Tuning a minibinder against a UspA domain-containing protein

A methionine on a loop, its flexible nonpolar side chain next to a proline, is the most distinctive residue of this target site, which also includes other loops and helices bearing charged and polar groups. The target is a UspA domain-containing protein from Methylobacteriaceae, and the binder is a 73-residue minibinder.

Target sequence: MTYASIMVSVDLAGGARGRTRIAAHLADAFDGRTIGVAAQSPDHVAAPVGPMGASSLLPGLSRQAVLDGLDRAHDLFREAVGSRSRVSWRSAPEPGLAYLTSQARAADLIVVGQGNGSEATGCIHPLDPASVVLAAGRPILVVPPGIDHLEARRVMVAWKDTREARRAVSDALPILRLAKRVDIVSVMGADQTYGVADVAAYLSTHGIHATSSEHRSEGTGDADTLLYLASEHASDLIVMGAYGHGRVREMVLGGVTRDVLRQSPTCSLLSH

Starting binder sequence: MIIVRPKKKFKDKREGFRDYLKQKKLLKKYLRENGLPYTTDPFEDPDYRLDAGFFLDDDGNYNYVIFVRRKER

Predicted complex (target, then binder):
């Protein structure tokens, strides 16, 4: 597997320039192309707003304001990709999530923001990263604000023995091959000893050397323990399966996936 | 309601995030020691909800907020 086609969501809420640069650099590394995508319905929509990414119903926009915003998003994309020839642009005055989801058929990897940037003063609102992860059917690279490069030198694989985690490891192989260090980490309740060693051995058959470890959260919470370990290891990417085992509960309950999506200071690569 | 915010400005992301995790851990410890059951899981029924966020603010500082509110019954 490789990332021959990398799509990036472009909004006007901040952070889009940085994640577009990351998408373009990844495309360079994989000899692929970059596709910029922007969409906005003139109808009022729910979107993440503010530093906590709280969902708010935002008022409708005139059609001309939407079209002008899509043009500005295109200009941002064009500037960020520079003189690269293997780029393209897609936009529509349509609901953002639905449009991106339909365009996901053209992508191996989709790059989105964390949804916790500045106030949404632009005409092109940010997408909720959780909704993209659930709907797109592609691995999602979530880029926090203030980040405009990703070397993927130190990658943490957050392992839980689920369908989604197995997919996340497979989807991440192109990036894992770039890494200088791969740490496989399981943060579990008692007695989750299987799988981590098998994943390390599997990655070894792909020429990827990884270490593995198991940790207990012990009242700290699984997400906080994972994020602490990523900080201690100086990881610049967290790879994980998203919304495994009771995914609706994880979205509603603030599970590990939700907490990583909202709070991670590093990029995360999520597969559902 | 209890609200925790940083006491200094953080230009370095890693330093700010370490402080955020430290303060969250201290708040959780305080809640346990004072018999104030809390959850981030809306299907559990403790009296308090804990919510938190870590972000880059408009001044370019890494910032956070951690708060605990009483759930309505």

Every structure here is predicted, and every outcome is computed from those structures rather than measured. Each variant mutates the working design, meaning the best binder so far, and is compared with it. At first this is the starting binder, which has no reliable placement on the target.

What happens when R18Y trades an arginine in the binder's first helix for an aromatic tyrosine?

Result: The variant is about level with the working design by the score and is not kept. Neither version settles on the target, so there are no contacts to compare.

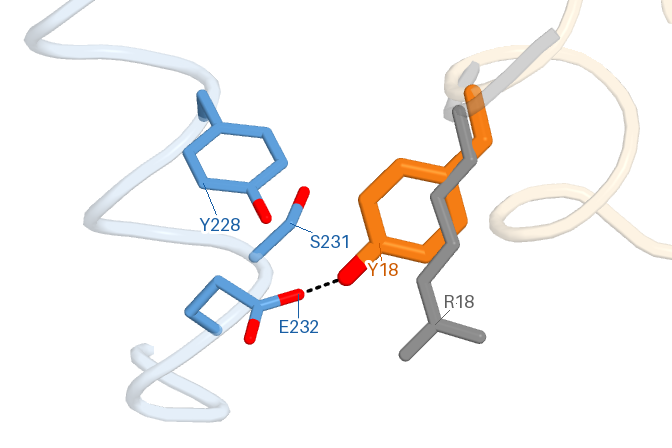
R18Y near target Tyr228, Ser231 and Glu232, with the old side chain gray, the new one orange and the target's residues blue. Throughout, dashed lines are the polar contacts of just the one model drawn; only those that persist from model to model count as bonds in the text.

How does F17Y, which adds a hydroxyl to a ring in the same helix, compare?

Result: It is inferior by the score. The ring's tip becomes more polar, but without a dependable pose, no contact accounts for the decline.

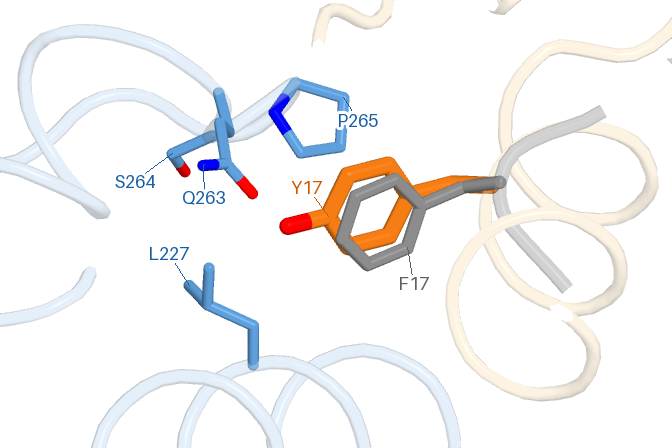
F17Y with target Leu227, Gln263, Ser264 and Pro265.

In the binder's second strand, G53V replaces glycine with a branched valine. What follows?

Result: By the score, this variant is inferior. Valine generally suits strands, yet the binder's placement stays uncertain and the cause is unclear.

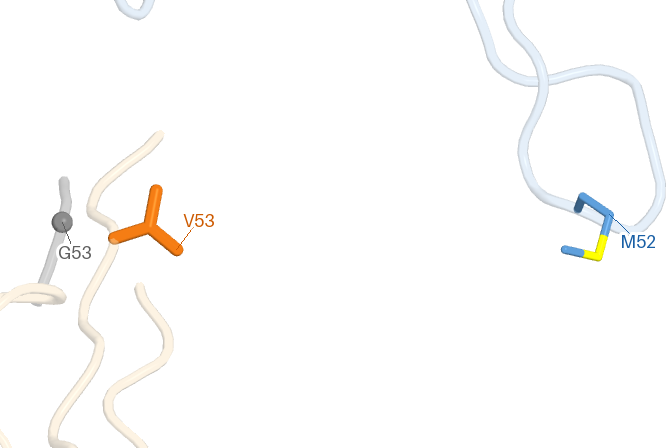
G53V beside target Met52.

What about A52L, which enlarges the neighboring alanine to leucine?

Result: Leucine is inferior to alanine by the score. Room may be limited here, though neither design offers trustworthy contacts to check that idea.

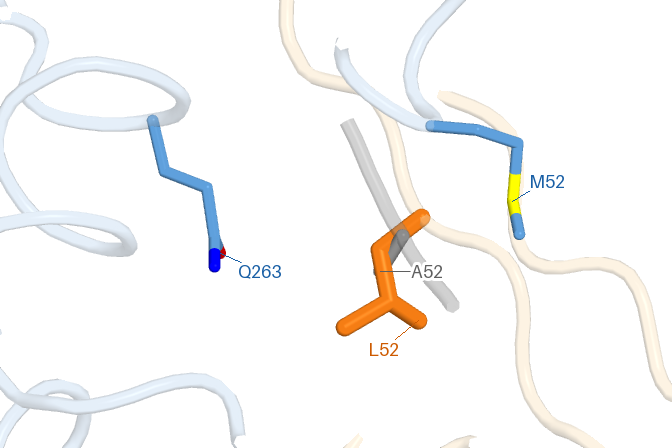
A52L with target Met52 and Gln263.

T40E puts a negative charge in a binder loop. How does it fare?

Result: The score rates it inferior. The loop has no identifiable target partner with either side chain, leaving the loss unexplained.

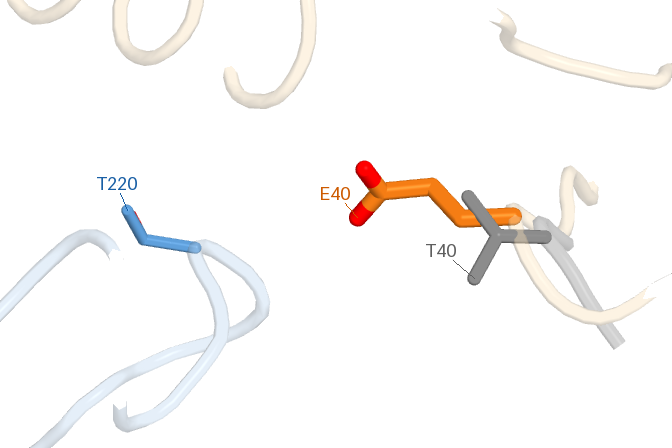
T40E near target Thr220, with the old binder laid onto the new pose.

What does reversing a charge in the first helix with K28E do?

Result: It gives an inferior design by the score, so lysine stays. The positive charge may be useful, but both poses are too uncertain to show how.

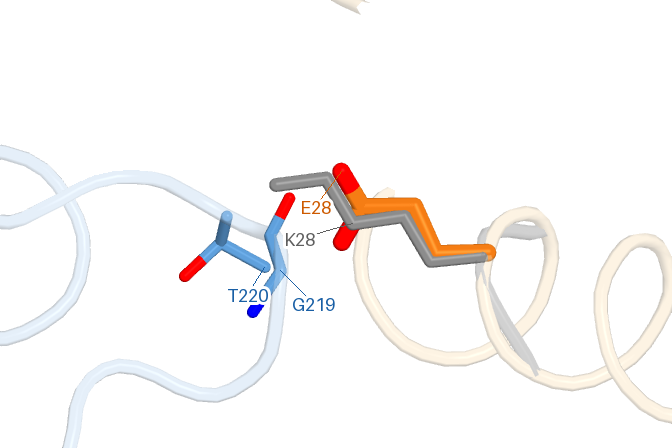
K28E near target Gly219 and Thr220, with the old binder superimposed on the new pose.

One helical turn along, R32E also turns positive to negative. What is the effect?

Result: The score is essentially unchanged, and arginine is retained. The binder still lacks a well-defined place on the target.

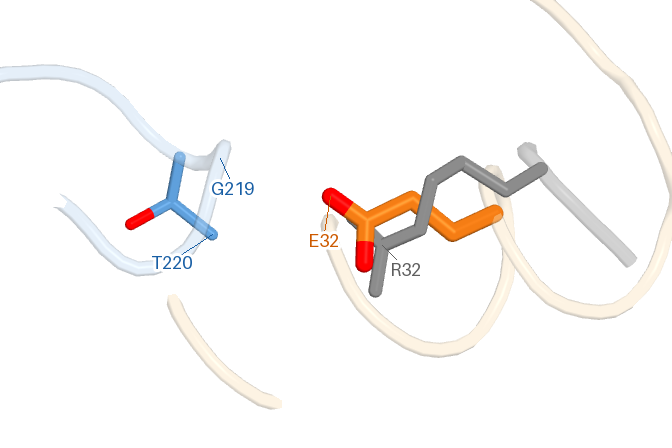
R32E with target Gly219 and Thr220.

How does F17M, exchanging the first helix's rigid phenyl ring for a flexible nonpolar chain, turn out?

Result: Methionine is inferior by the score, again without readable contacts. Since tyrosine also loses, this position seems to prefer a plain aromatic ring.

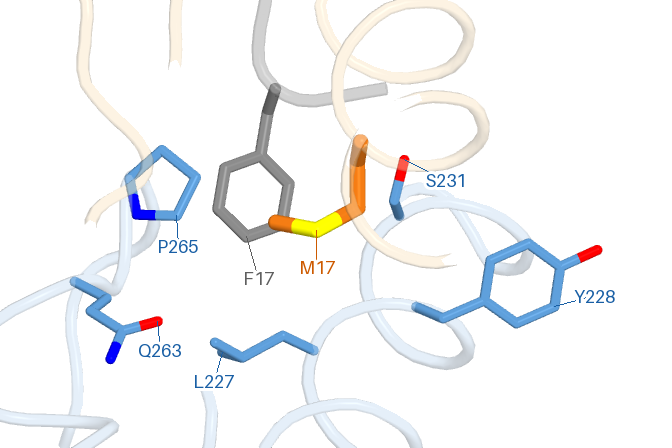
F17M among target Leu227, Tyr228, Ser231, Gln263 and Pro265.

What if F43D swaps a ring in a binder loop for a small, acidic aspartate?

Result: The two designs are comparable by the score, so the starting binder remains the working design. Phe43 has no assignable contacts, while Asp43 only grazes target Val252.

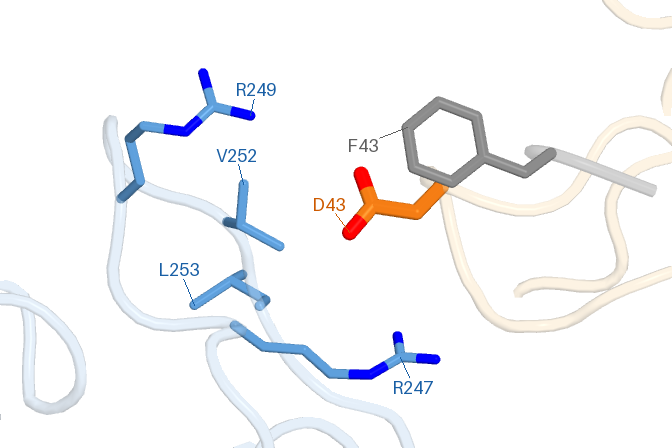
F43D with target Arg247, Arg249, Val252 and Leu253.

K13R keeps a positive charge in the first helix but changes the group carrying it. Where does this variant rank?

Result: It is far superior by the score and becomes the working design. With Lys13 the binder has no settled pose, whereas Arg13 rests against target loop residues Ile147 and Pro265. Arginine's broad, flat guanidinium group probably offers these nonpolar residues more surface than lysine's small amine does. Even a conservative mutation can change a prediction greatly.

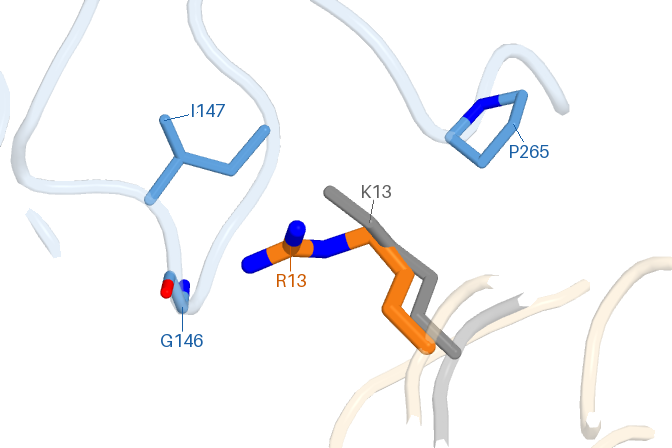
K13R with target Gly146, Ile147 and Pro265.

What comes of adding two acids together, K24E in the first helix and A52D in the second strand?

Result: The pair is far inferior by the score and is dropped. Beforehand, binder Lys24 lies against target Asp224, forms a salt bridge with it and hydrogen bonds to target Gln263, while binder Ala52 brushes target Met52, Arg262 and Gln263. Afterward, no reliable pose remains. Glu24 may repel target Asp224, and Asp52 may force a charge into a tight spot, but their effects cannot be separated.

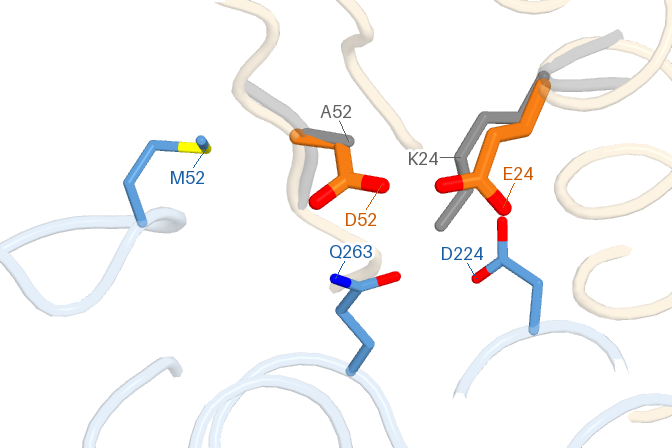
K24E and A52D with target Met52, Asp224 and Gln263, the variant laid onto the earlier design's pose.

R18L removes a charge from the first helix, while F67E adds one to the third strand. How do they do together?

Result: This variant is superior by the score, and both mutations carry forward. Binder Arg18 only skims target Ser231, but Leu18 fits against both that serine and target Tyr228, whose ring is a natural partner for leucine. At binder position 67, phenylalanine's faint contact with target Met52 gives way to closer packing by glutamate, perhaps through its methylene groups. Either mutation, or both, could supply the gain.

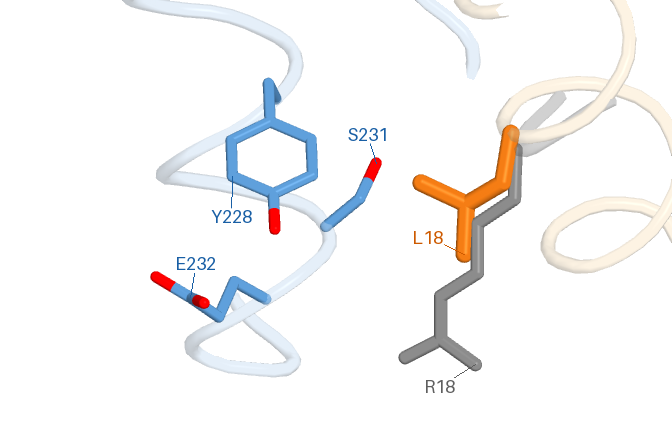
R18L with target Tyr228, Ser231 and Glu232.

What happens when R49L replaces a second-strand arginine with leucine?

Result: The score shows a near tie, and the mutation is set aside. Binder Arg49 sits close to the like charge of target Arg258, whereas Leu49 has no consistent target contact. Any repulsion removed may be minor, and nothing favorable visibly replaces it.

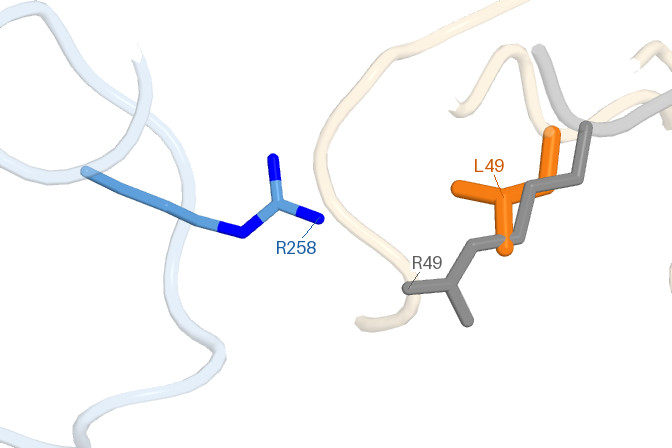
R49L near target Arg258.

How does K25R, a lysine-to-arginine swap in the first helix, compare?

Result: It is neither superior nor inferior by the score, so lysine remains. Binder Lys25 just reaches target Thr220, and Arg25 finds no lasting partner, suggesting a position at the interface's margin.

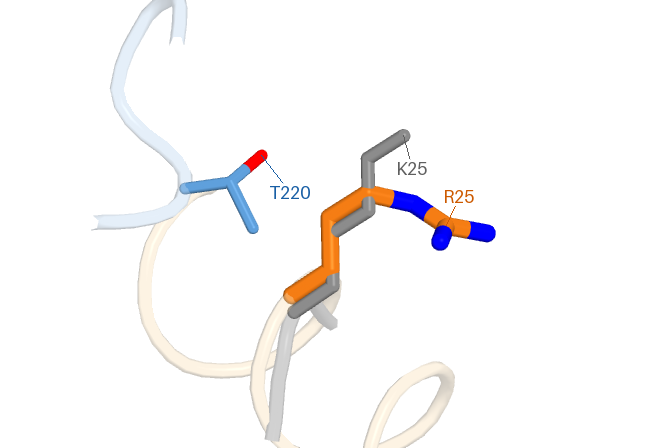
K25R near target Thr220.

Y20L exchanges a first-helix tyrosine for a smaller side chain without a hydroxyl. What is the outcome?

Result: Leucine is superior by the score and joins the working design. Binder Tyr20 both hydrogen bonds to and presses against target Gln263, while Leu20 keeps only the packing. Elsewhere, binder Arg14 gains a hydrogen bond to target Ser231 and a salt bridge with target Glu232, and binder Asp51 gains a salt bridge with target Arg258. Binder Lys24 and Phe43 lose their packing against target Asp224 and Val252, respectively. The smaller residue may let the binder reseat, repaying the lost hydrogen bond.

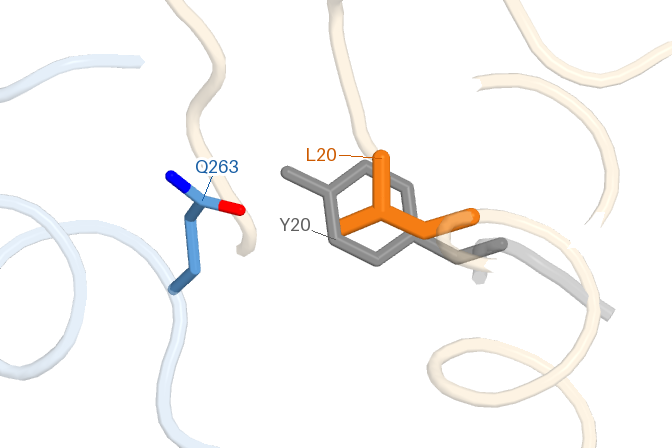
Y20L beside target Gln263.

What does R14E, a charge reversal early in the first helix, bring?

Result: The score hardly moves, and Arg14 stays. Glu14 preserves the hydrogen bond to target Ser231 but loses the salt bridge with target Glu232. Binder Pro42 and Phe43 gain packing against target Gly254 and Val252, respectively, while binder Lys28 loses its hydrogen bond to the backbone of target Thr220. These changes may cancel, or the salt bridge may contribute little.

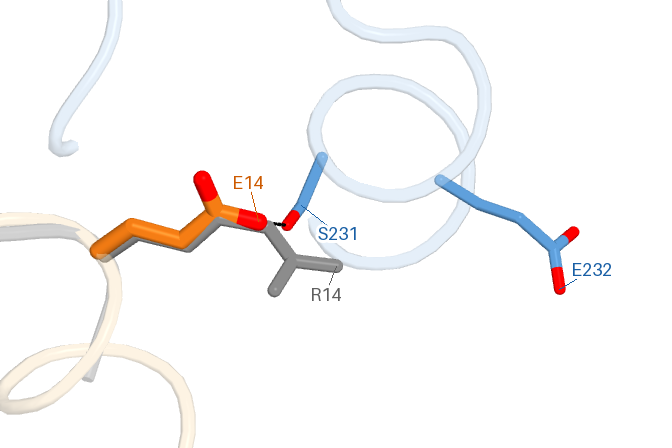
R14E with target Ser231 and Glu232.

The best design of the series carries K13R, R18L, Y20L and F67E. It is far superior to the start by the score, and its interface is confidently predicted.

Final binder sequence: MIIVRPKKKFKDRREGFLDLLKQKKLLKKYLRENGLPYTTDPFEDPDYRLDAGFFLDDDGNYNYVIEVRRKER

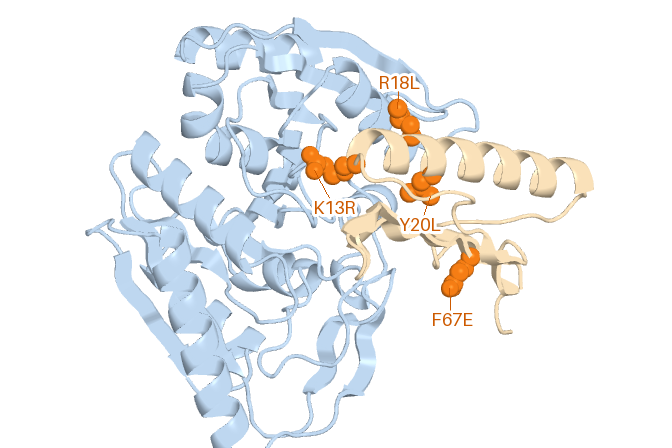
The whole final complex, with the target pale blue, the binder pale orange and side chains that differ from the start as orange spheres.

What, then, does this target want? The predictions favor arginine at binder position 13, lying against target Ile147 and Pro265 and hydrogen bonding to that proline's backbone. Along the same helix they favor a nonpolar face: Phe17 on target Leu227 and Pro265, and Leu20 on target Gln263. Binder Leu18 and Leu21 extend this face over target Tyr228, though neither is tested alone. Positive charges appear to suit positions 24 and 28, where both lysines form salt bridges with target Asp224.

The binder's strands supply most of the remaining modelled interface. Asp51 pairs with target Arg258 and Arg262, the small Ala52 meets target Gln263, and Phe54 makes backbone hydrogen bonds to target Asn116 and Arg262. Binder Phe55, Val65 and Glu67 gather around target Pro51 and Met52.

The predictions discourage combining acids at binder positions 24 and 52. On the weaker evidence of designs without a settled pose, they also disfavor tyrosine or methionine at 17, glutamate at 28 or 40, leucine at 52 and valine at 53. They are largely indifferent to the mutations tried at 14, 25, 32, 43 and 49.